# Minibinder mutations against an outer membrane beta-barrel protein

The target is an outer membrane protein beta-barrel domain-containing protein from Bacteroidota.

Target sequence: MKQTRLLVPWVFYCLLKSVCTFAQQPLPNNTLKLGKHPGSLYFTWGYNRDWYTKSTIHFRNTTTDNYDFTFIKAKAHDRPDLHDFYKLNNLTVPQYDMNIGYFFNDKHDLGIELSWDHLKYIVTDDQIIHVQGQIRGHQIDKDTLVTPDFVHLQHTNGNNYLMLNLVKRQKLWHSKYLDLSGIGKVGAGPLISYTISTVLGNNDEGYFHYHGVVAALSAGLKLDLFKYFFLQTNLQGAWVDYTNTKLGADHQGLATHHFYSLQYIYAFGFNYPIGKL

Starting binder sequence: DMREILKAIIKEMKEKGDFSFFEFFFALSLAMYLIEESEDSGDEEDEEENRRLLRELLRLFFDYWRRNQ

Folding the sequences together gives this model.
């Protein structure tokens, strides 16, 4: 949490330094108005709600413990927190999305985008799950009440998608102050996640590391106000493959699973045409 | 008119001593839009007033930033 608090303000600081330069120049509408549309940088900050398909989660540690068992079709949920979304000091506490992108200002309304989607994935406590395998030499193959002191698994700092996206924009409607566009995205990249867990009494406070891969597809609407400010909403579906989640304080346990996620994202952002620099 | 809206937003930000990122970027976009509109019309008096409003908005943001570090 604290280690990411300076990144978001730093990005805003850099954007504002560019605007300060623009504000101080008596000049020149003419570089943008020479009839060319140089590319357009943009930044977004958004909030998300998330839904997950059930996932079959395999837990194994046969080195410093003795377990090898599977939760069949476990339910998971997100952690809503719109309240902290507006606070400058708490920007990274809720489920958030941050994008930096560039629209090639050519005839195709095409762009490239780097995205960091911070979701929270929590295996729902106190659910009954079919557990198969062995736990410390004892075979199990039955429906089991999974309490937090037995097993708790959450990717809450977070279930993080770091993706490179291809972005397509199609203008739908425009007026003096407003532009409405459709936005489509396709992307993929690593999961750089942070998992907090308890497995058979062994707690892990977690750390950021590579957990697997993700691929996503999204569609949405972008409303530009006064050219520079925009609101955007997207639905994003992702295929998520966790292959490398470490468990326990010694990081000798391993969890693996895959699922689909649906994100409902709403965001605001700022477009900056390159000619204004 | 849109400049009076921008003035009202800036006044509210001053009086409250606080604002959201949404409020700031909305006002920022409006200020930049007004500067471009006044440049296109050739009205130098309006352009200078709009640039003054943008500078005031930026000063409010940086003062807020310093207080919250």
């Amino acid at each position: 949490m604290k280690q990411t608090r300076l990144l978001v303000p730093w990005v805003f600081y850099c954007l504002l330094k560019s605007v300060c330069t623009f504000a101080q120049q008596p000049l020149p509408n003419n570089t943008l108005k020479l009839g060319k549309h140089p590319g357009s940088l943009y930044f977004t900050w958004g909030y998300n709600r998330d839904w997950y398909t059930k996932s079959t989660i395999h837990f194994r540690n046969t080195t410093t413990d003795n377990y090898d068992f599977t939760f069949i079709k476990a339910k998971a949920h997100d952690r809503p927190d719109l309240h902290d979304f507006y606070k400058l000091n708490n920007l990274t506490v809720p489920q958030y999305d941050m994008n930096i992108g560039y629209f090639f200002n050519d005839k195709h309304d095409l762009g490239i985008e780097l995205s960091w989607d911070h979701l929270k994935y929590i295996v729902t406590d106190d659910q009954i799950i079919h557990v198969q395998g062995q736990i410390r030499g004892h075979q199990i193959d039955k429906d089991t009440l999974v309490t937090p002191d037995f097993v708790h698994l959450q990717h809450t700092n977070g279930n993080n998608y770091l993706m490179l996206n291809l972005v397509k924009r199609q203008k739908l409607w425009h007026s003096k102050y407003l532009d409405l566009s459709g936005i489509g995205k396709v992307g993929a990249g690593p999961l750089i996640s942070y998992t907090i867990s308890t497995v058979l009494g062994n707690n892990d406070e977690g750390y950021f590391h590579y957990h697997g891969v993700v691929a996503a597809l999204s569609a949405g609407l972008k409303l530009d106000l006064f050219k520079y400010f925009f609101l955007q909403t997207n639905l994003q579906g992702a295929w998520v493959d966790y292959t490398n989640t470490k468990l326990g304080a010694d990081h000798q346990g391993l969890a693996t699973h895959h699922f689909y996620s649906l994100q409902y994202i709403y965001a605001f952002g700022f477009n900056y045409p390159i000619g204004k620099l | 008119d849109m400049r009076e809206i921008l003035k009202a937003i800036i006044k509210e930000m001053k009086e409250k001593g606080d604002f959201s990122f949404f409020e700031f970027f909305f006002a920022l976009s409006l200020a930049m839009y007004l500067i471009e509109e006044s440049e296109d019309s050739g009205d130098e008096e309006d352009e200078e007033e709009n640039r003054r409003l943008l500078r005031e908005l930026l000063r409010l943001f940086f003062d807020y930033w310093r207080r919250n570090q």

All structures and binding effects described here are computed predictions, not measurements.

Step 1. Asp40Glu scores about level with the starting design, which remains the running best. In the binder's second helix, Asp40 forms a salt bridge with target Lys33. The longer glutamate keeps the charge but finds no steady partner, and binder Arg51 loses its hydrogen bond to the backbone of target Gln25. Neither interaction appears essential.

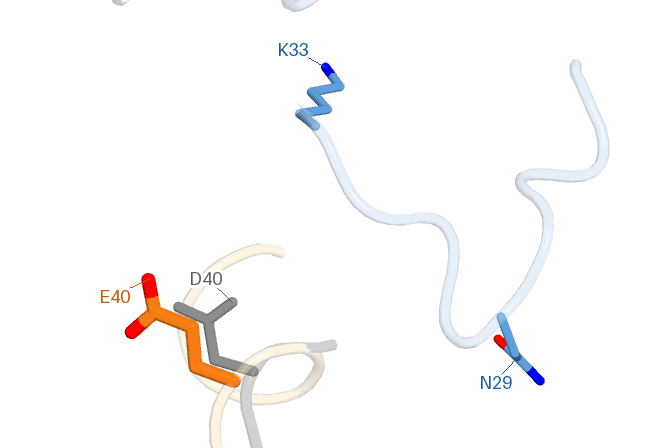
Asp40Glu beside target Asn29 and Lys33, with the old side chain in gray, the new one in orange and target residues in blue. Only one of the repeated predictions is pictured each time, with dashes for its possible hydrogen bonds; the text follows the consensus of the predictions, so the two can differ.

Step 2. Asn68Ser makes no appreciable difference in silico and is not kept. Asn68, at the end of the binder's third helix, only grazes target Asn89, and serine makes no lasting contact. There seems to be little here to lose.

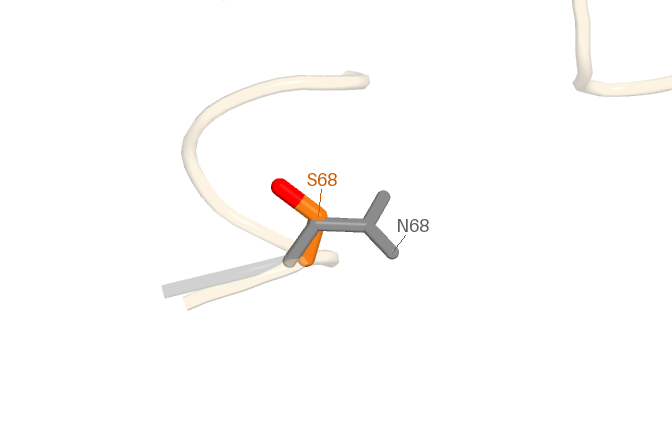
Asn68Ser, with the old binder overlaid on the new pose and no target residue near enough to draw.

Step 3. Phe22Met outperforms the starting design in silico and becomes the running best. In the second helix, the phenylalanine rests against target strand residues Phe229 and Leu231, whereas methionine reaches Phe268. Binder Phe25 gains target Leu16 and Phe43, and binder Met32 trades target Tyr272 for Ala23, while Arg51 and Leu58 in the third helix give up contacts. A flexible hydrophobic chain may let its neighbors settle better than a rigid ring does.

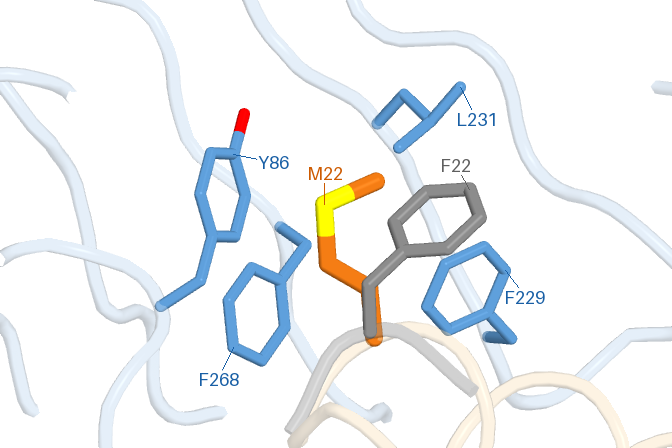
Phe22Met with target Tyr86, Phe229, Leu231 and Phe268.

Step 4. Phe26Ala + Glu36Leu scores far below the running best and is discarded. Both positions lie in the second helix, where Phe26 packs against target Phe226 and Phe229, and Glu36 forms salt bridges with target Lys227 and Lys276 and a hydrogen bond with Tyr228. The variant cannot be placed reliably on the target, so its contacts are unknown. Losing the aromatic ring, the charge or both could be responsible.

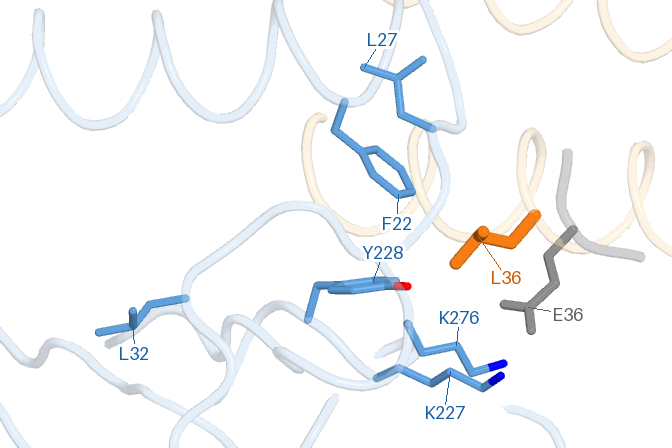
Glu36Leu with target residues including Lys227, Tyr228 and Lys276.

Step 5. With Phe21Tyr, the design scores on a par with the running best, which stands. Either ring at this second-helix position contacts target Phe12, Leu88, Leu91 and Phe268. Nearby, binder Met22 gains target Phe229, while binder Phe25 and Met32 shed some packing. The added hydroxyl finds no hydrogen bond with the target, consistent with a hydrophobic site that tolerates it without rewarding it.

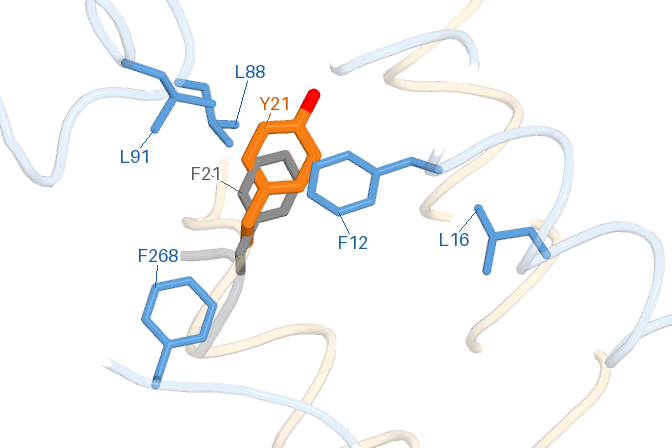
Phe21Tyr among target Phe12, Leu16, Leu88, Leu91 and Phe268.

Step 6. Glu36Asp scores above the running best and replaces it. Aspartate preserves the salt bridges with target Lys227 and Lys276 and the hydrogen bond to Tyr228. Binder Met22 picks up target Phe229 and binder Met32 regains Tyr272, although other packing is lost, including that of binder Glu39 on target Leu27. The shorter acid may hold the same partners with less freedom of motion to give up.

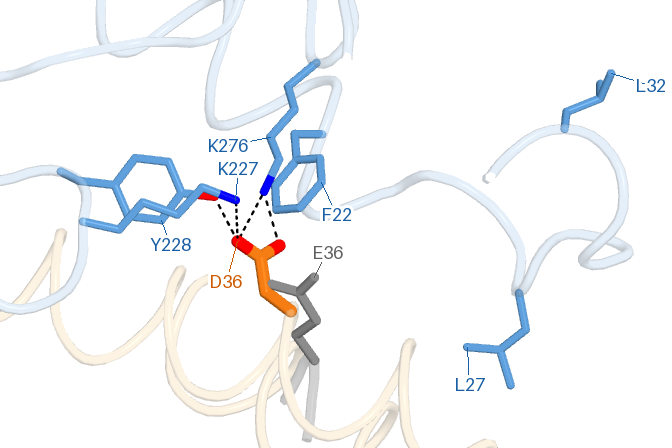
Glu36Asp near target Lys227, Tyr228 and Lys276.

Step 7. Glu39Ile neither outperforms nor underperforms the running best in silico, and is set aside. Glu39, late in the second helix, now has no steady partner, while isoleucine lies against target loop residue Leu27. Binder Phe26 adds target Leu225, but binder Met32 loses Tyr272. These gains and losses may simply cancel.

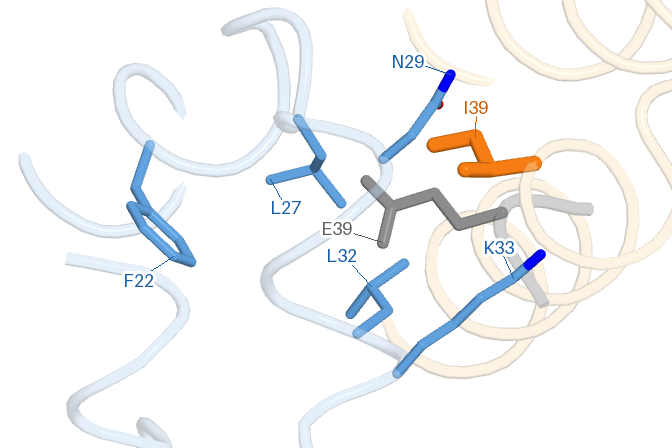
Glu39Ile with target Phe22, Leu27, Asn29, Leu32 and Lys33.

Step 8. Arg51Ile underperforms in silico, leaving the running best unchanged. From the third helix, arginine only brushes target Gln25 and Leu27, and isoleucine makes no steady contact. Binder Ser29 also loses a hydrogen bond to the backbone of target Tyr228. Arginine's slight contacts hardly explain the result, though its reach and polarity may help seat the binder.

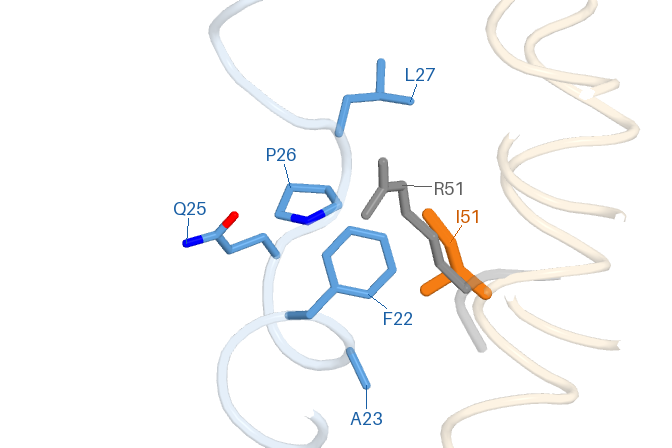
Arg51Ile beside target Phe22, Ala23, Gln25, Pro26 and Leu27.

Step 9. Glu44Phe yields a design that scores above the running best, and it is carried forward. Near the start of the third helix, an acid gives way to an aromatic ring. Neither touches the target steadily in this comparison, so the contacts leave the gain unexplained.

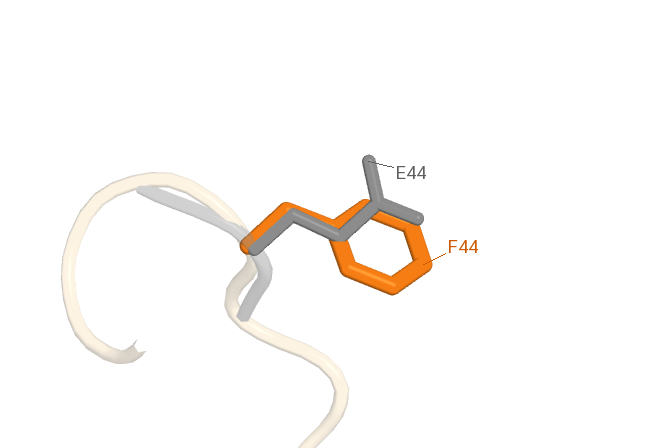
Glu44Phe, with the old binder superimposed on the new pose and no target residue within drawing range.

Step 10. Phe21Leu + Asp40Glu outperforms the running best in silico, and both mutations are retained. By this point Phe21 contacts only target Phe12, whereas leucine also reaches Leu88 and Leu91 in a target loop. Neither acid at position 40 has a steady partner. The added packing and the neutral result of step 1 point toward leucine, but it is never tested alone, so the gain belongs to the pair.

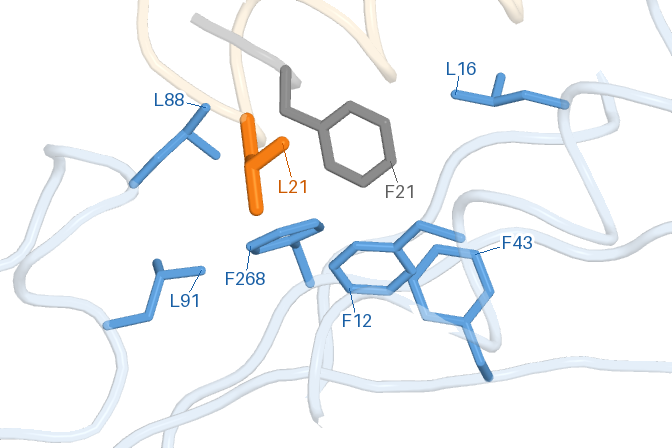
Phe21Leu with target residues including Phe12, Leu88 and Leu91.

Step 11. Tyr33Ser scores below the running best and is dropped. This second-helix tyrosine packs against target Tyr177 and Phe226 and hydrogen-bonds to the backbone of Lys176. Serine retains only Phe226, and binder Glu37 loses its salt bridge with target Lys176. Although serine also carries a hydroxyl, it is probably too short to span these target loops.

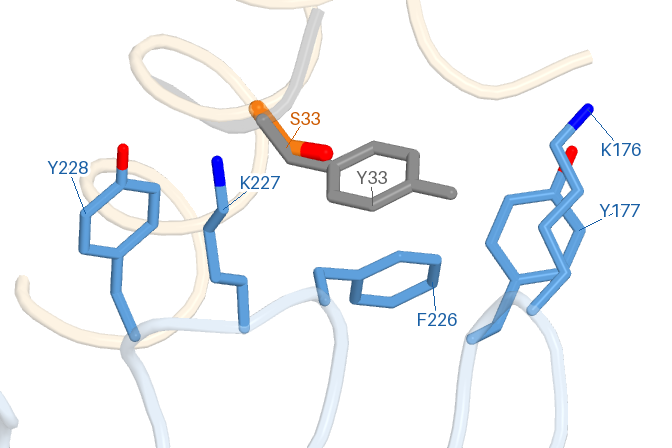
Tyr33Ser with target Lys176, Tyr177, Phe226, Lys227 and Tyr228.

Step 12. For Asp18Tyr + Leu30Arg, the prediction scores far below the running best, and neither mutation is kept. Asp18, in a binder loop, makes glancing contact with target Lys87, which tyrosine loses. In the second helix, Arg30 still lies against target Phe226, as leucine does. Binder Leu21 trades target Leu88 for Phe268, and binder Met32 loses Lys276. A charge may suit the hydrophobic patch poorly, or the loop may be disturbed; the two effects cannot be separated.

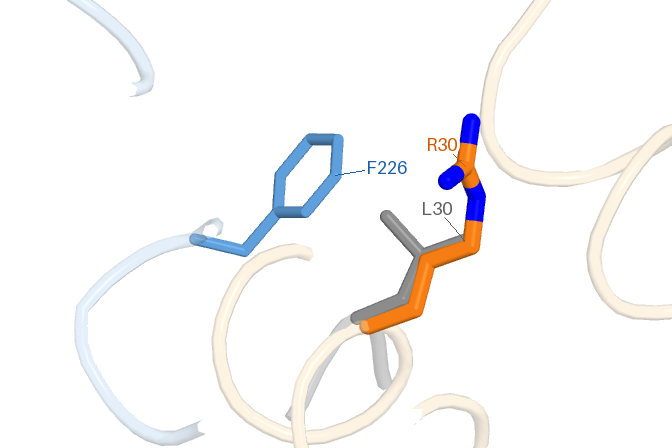
Leu30Arg against target Phe226.

Step 13. Phe19Ile underperforms the running best in silico and is not adopted. Neither side chain at this binder loop position contacts the target steadily. Even so, binder Leu21 moves from target Leu88 to Trp45 and Phe268, binder Phe25 gains target Gly269, and binder Ser29 loses its bond to the target's Tyr228 backbone. The effect is presumably indirect, perhaps through support of the second helix.

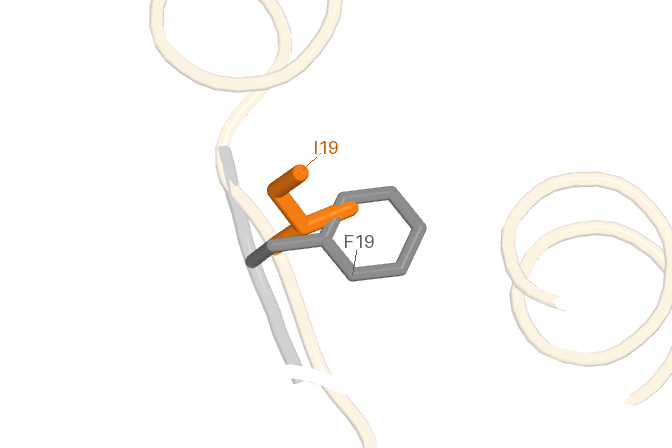
Phe19Ile, with no target residue close enough to show.

Step 14. Arg51Ile, now made in the design from step 10, scores far below that running best and is not kept. Here arginine hydrogen-bonds to the backbone of target Phe22, which isoleucine's side chain cannot do. The pose shifts: binder Met32 loses target Val19 and Phe22, and binder Ile35 also loses Phe22. The same mutation may cost more than in step 8 because arginine now provides a firmer anchor.

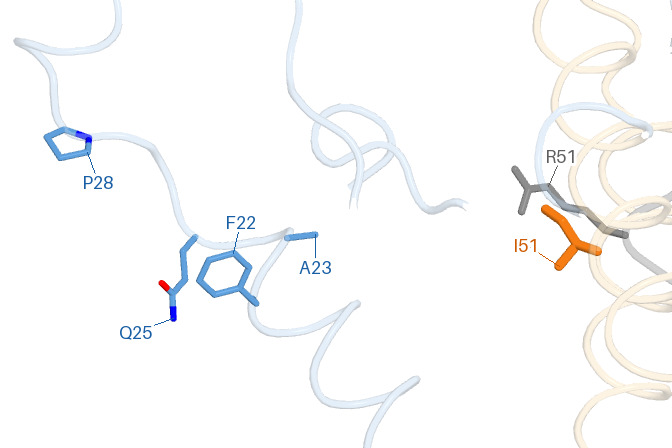
Arg51Ile near target Phe22, Ala23, Gln25 and Pro28.

The best design overall is that of step 10, carrying Phe21Leu + Phe22Met + Glu36Asp + Asp40Glu + Glu44Phe. It scores far above the start and has a confidently predicted interface, in which binder Phe44 does contact target Leu27.

Final binder sequence: DMREILKAIIKEMKEKGDFSLMEFFFALSLAMYLIDESEESGDFEDEEENRRLLRELLRLFFDYWRRNQ

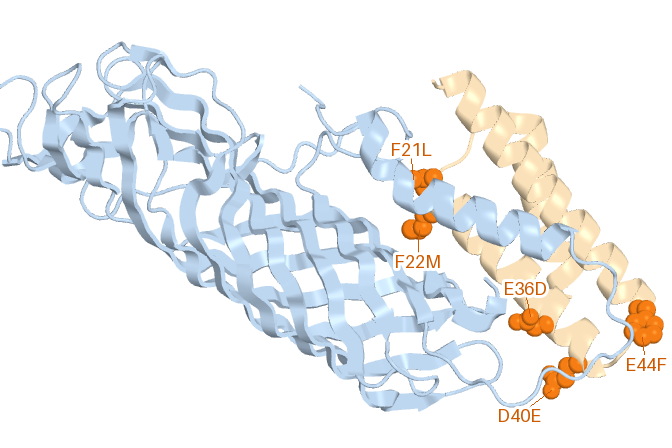
The final complex, with the target in pale blue, the binder in pale orange and side chains that differ from the start as orange spheres.

For this target, the predictions favor a hydrophobic binder face with polar anchors. Binder Leu21, Met22, Phe25, Phe26, Leu28, Leu30 and Met32 cover a surface including target Phe12, Val19, Phe226, Phe229, Phe268 and Phe270. Methionine is preferred to phenylalanine at position 22, and leucine appears to suit position 21. From the third helix, binder Leu54, Leu58, Phe61 and Phe62 cover the target helix from Leu16 to Ala23.

The favored polar arrangement has binder Ser29 bonding to the target backbone around Phe226, a short acid at position 36 facing target Lys227 and Lys276, tyrosine at 33 and Glu37 engaging target Lys176, and arginine at 51 reaching the backbone of target Phe22. Phenylalanine is favored at binder positions 19 and 44 for less clear reasons, while positions 39, 40 and 68 tolerate the changes tried. The predictions argue against serine at 33, isoleucine at 19 or 51, and the pairs Phe26Ala + Glu36Leu and Asp18Tyr + Leu30Arg.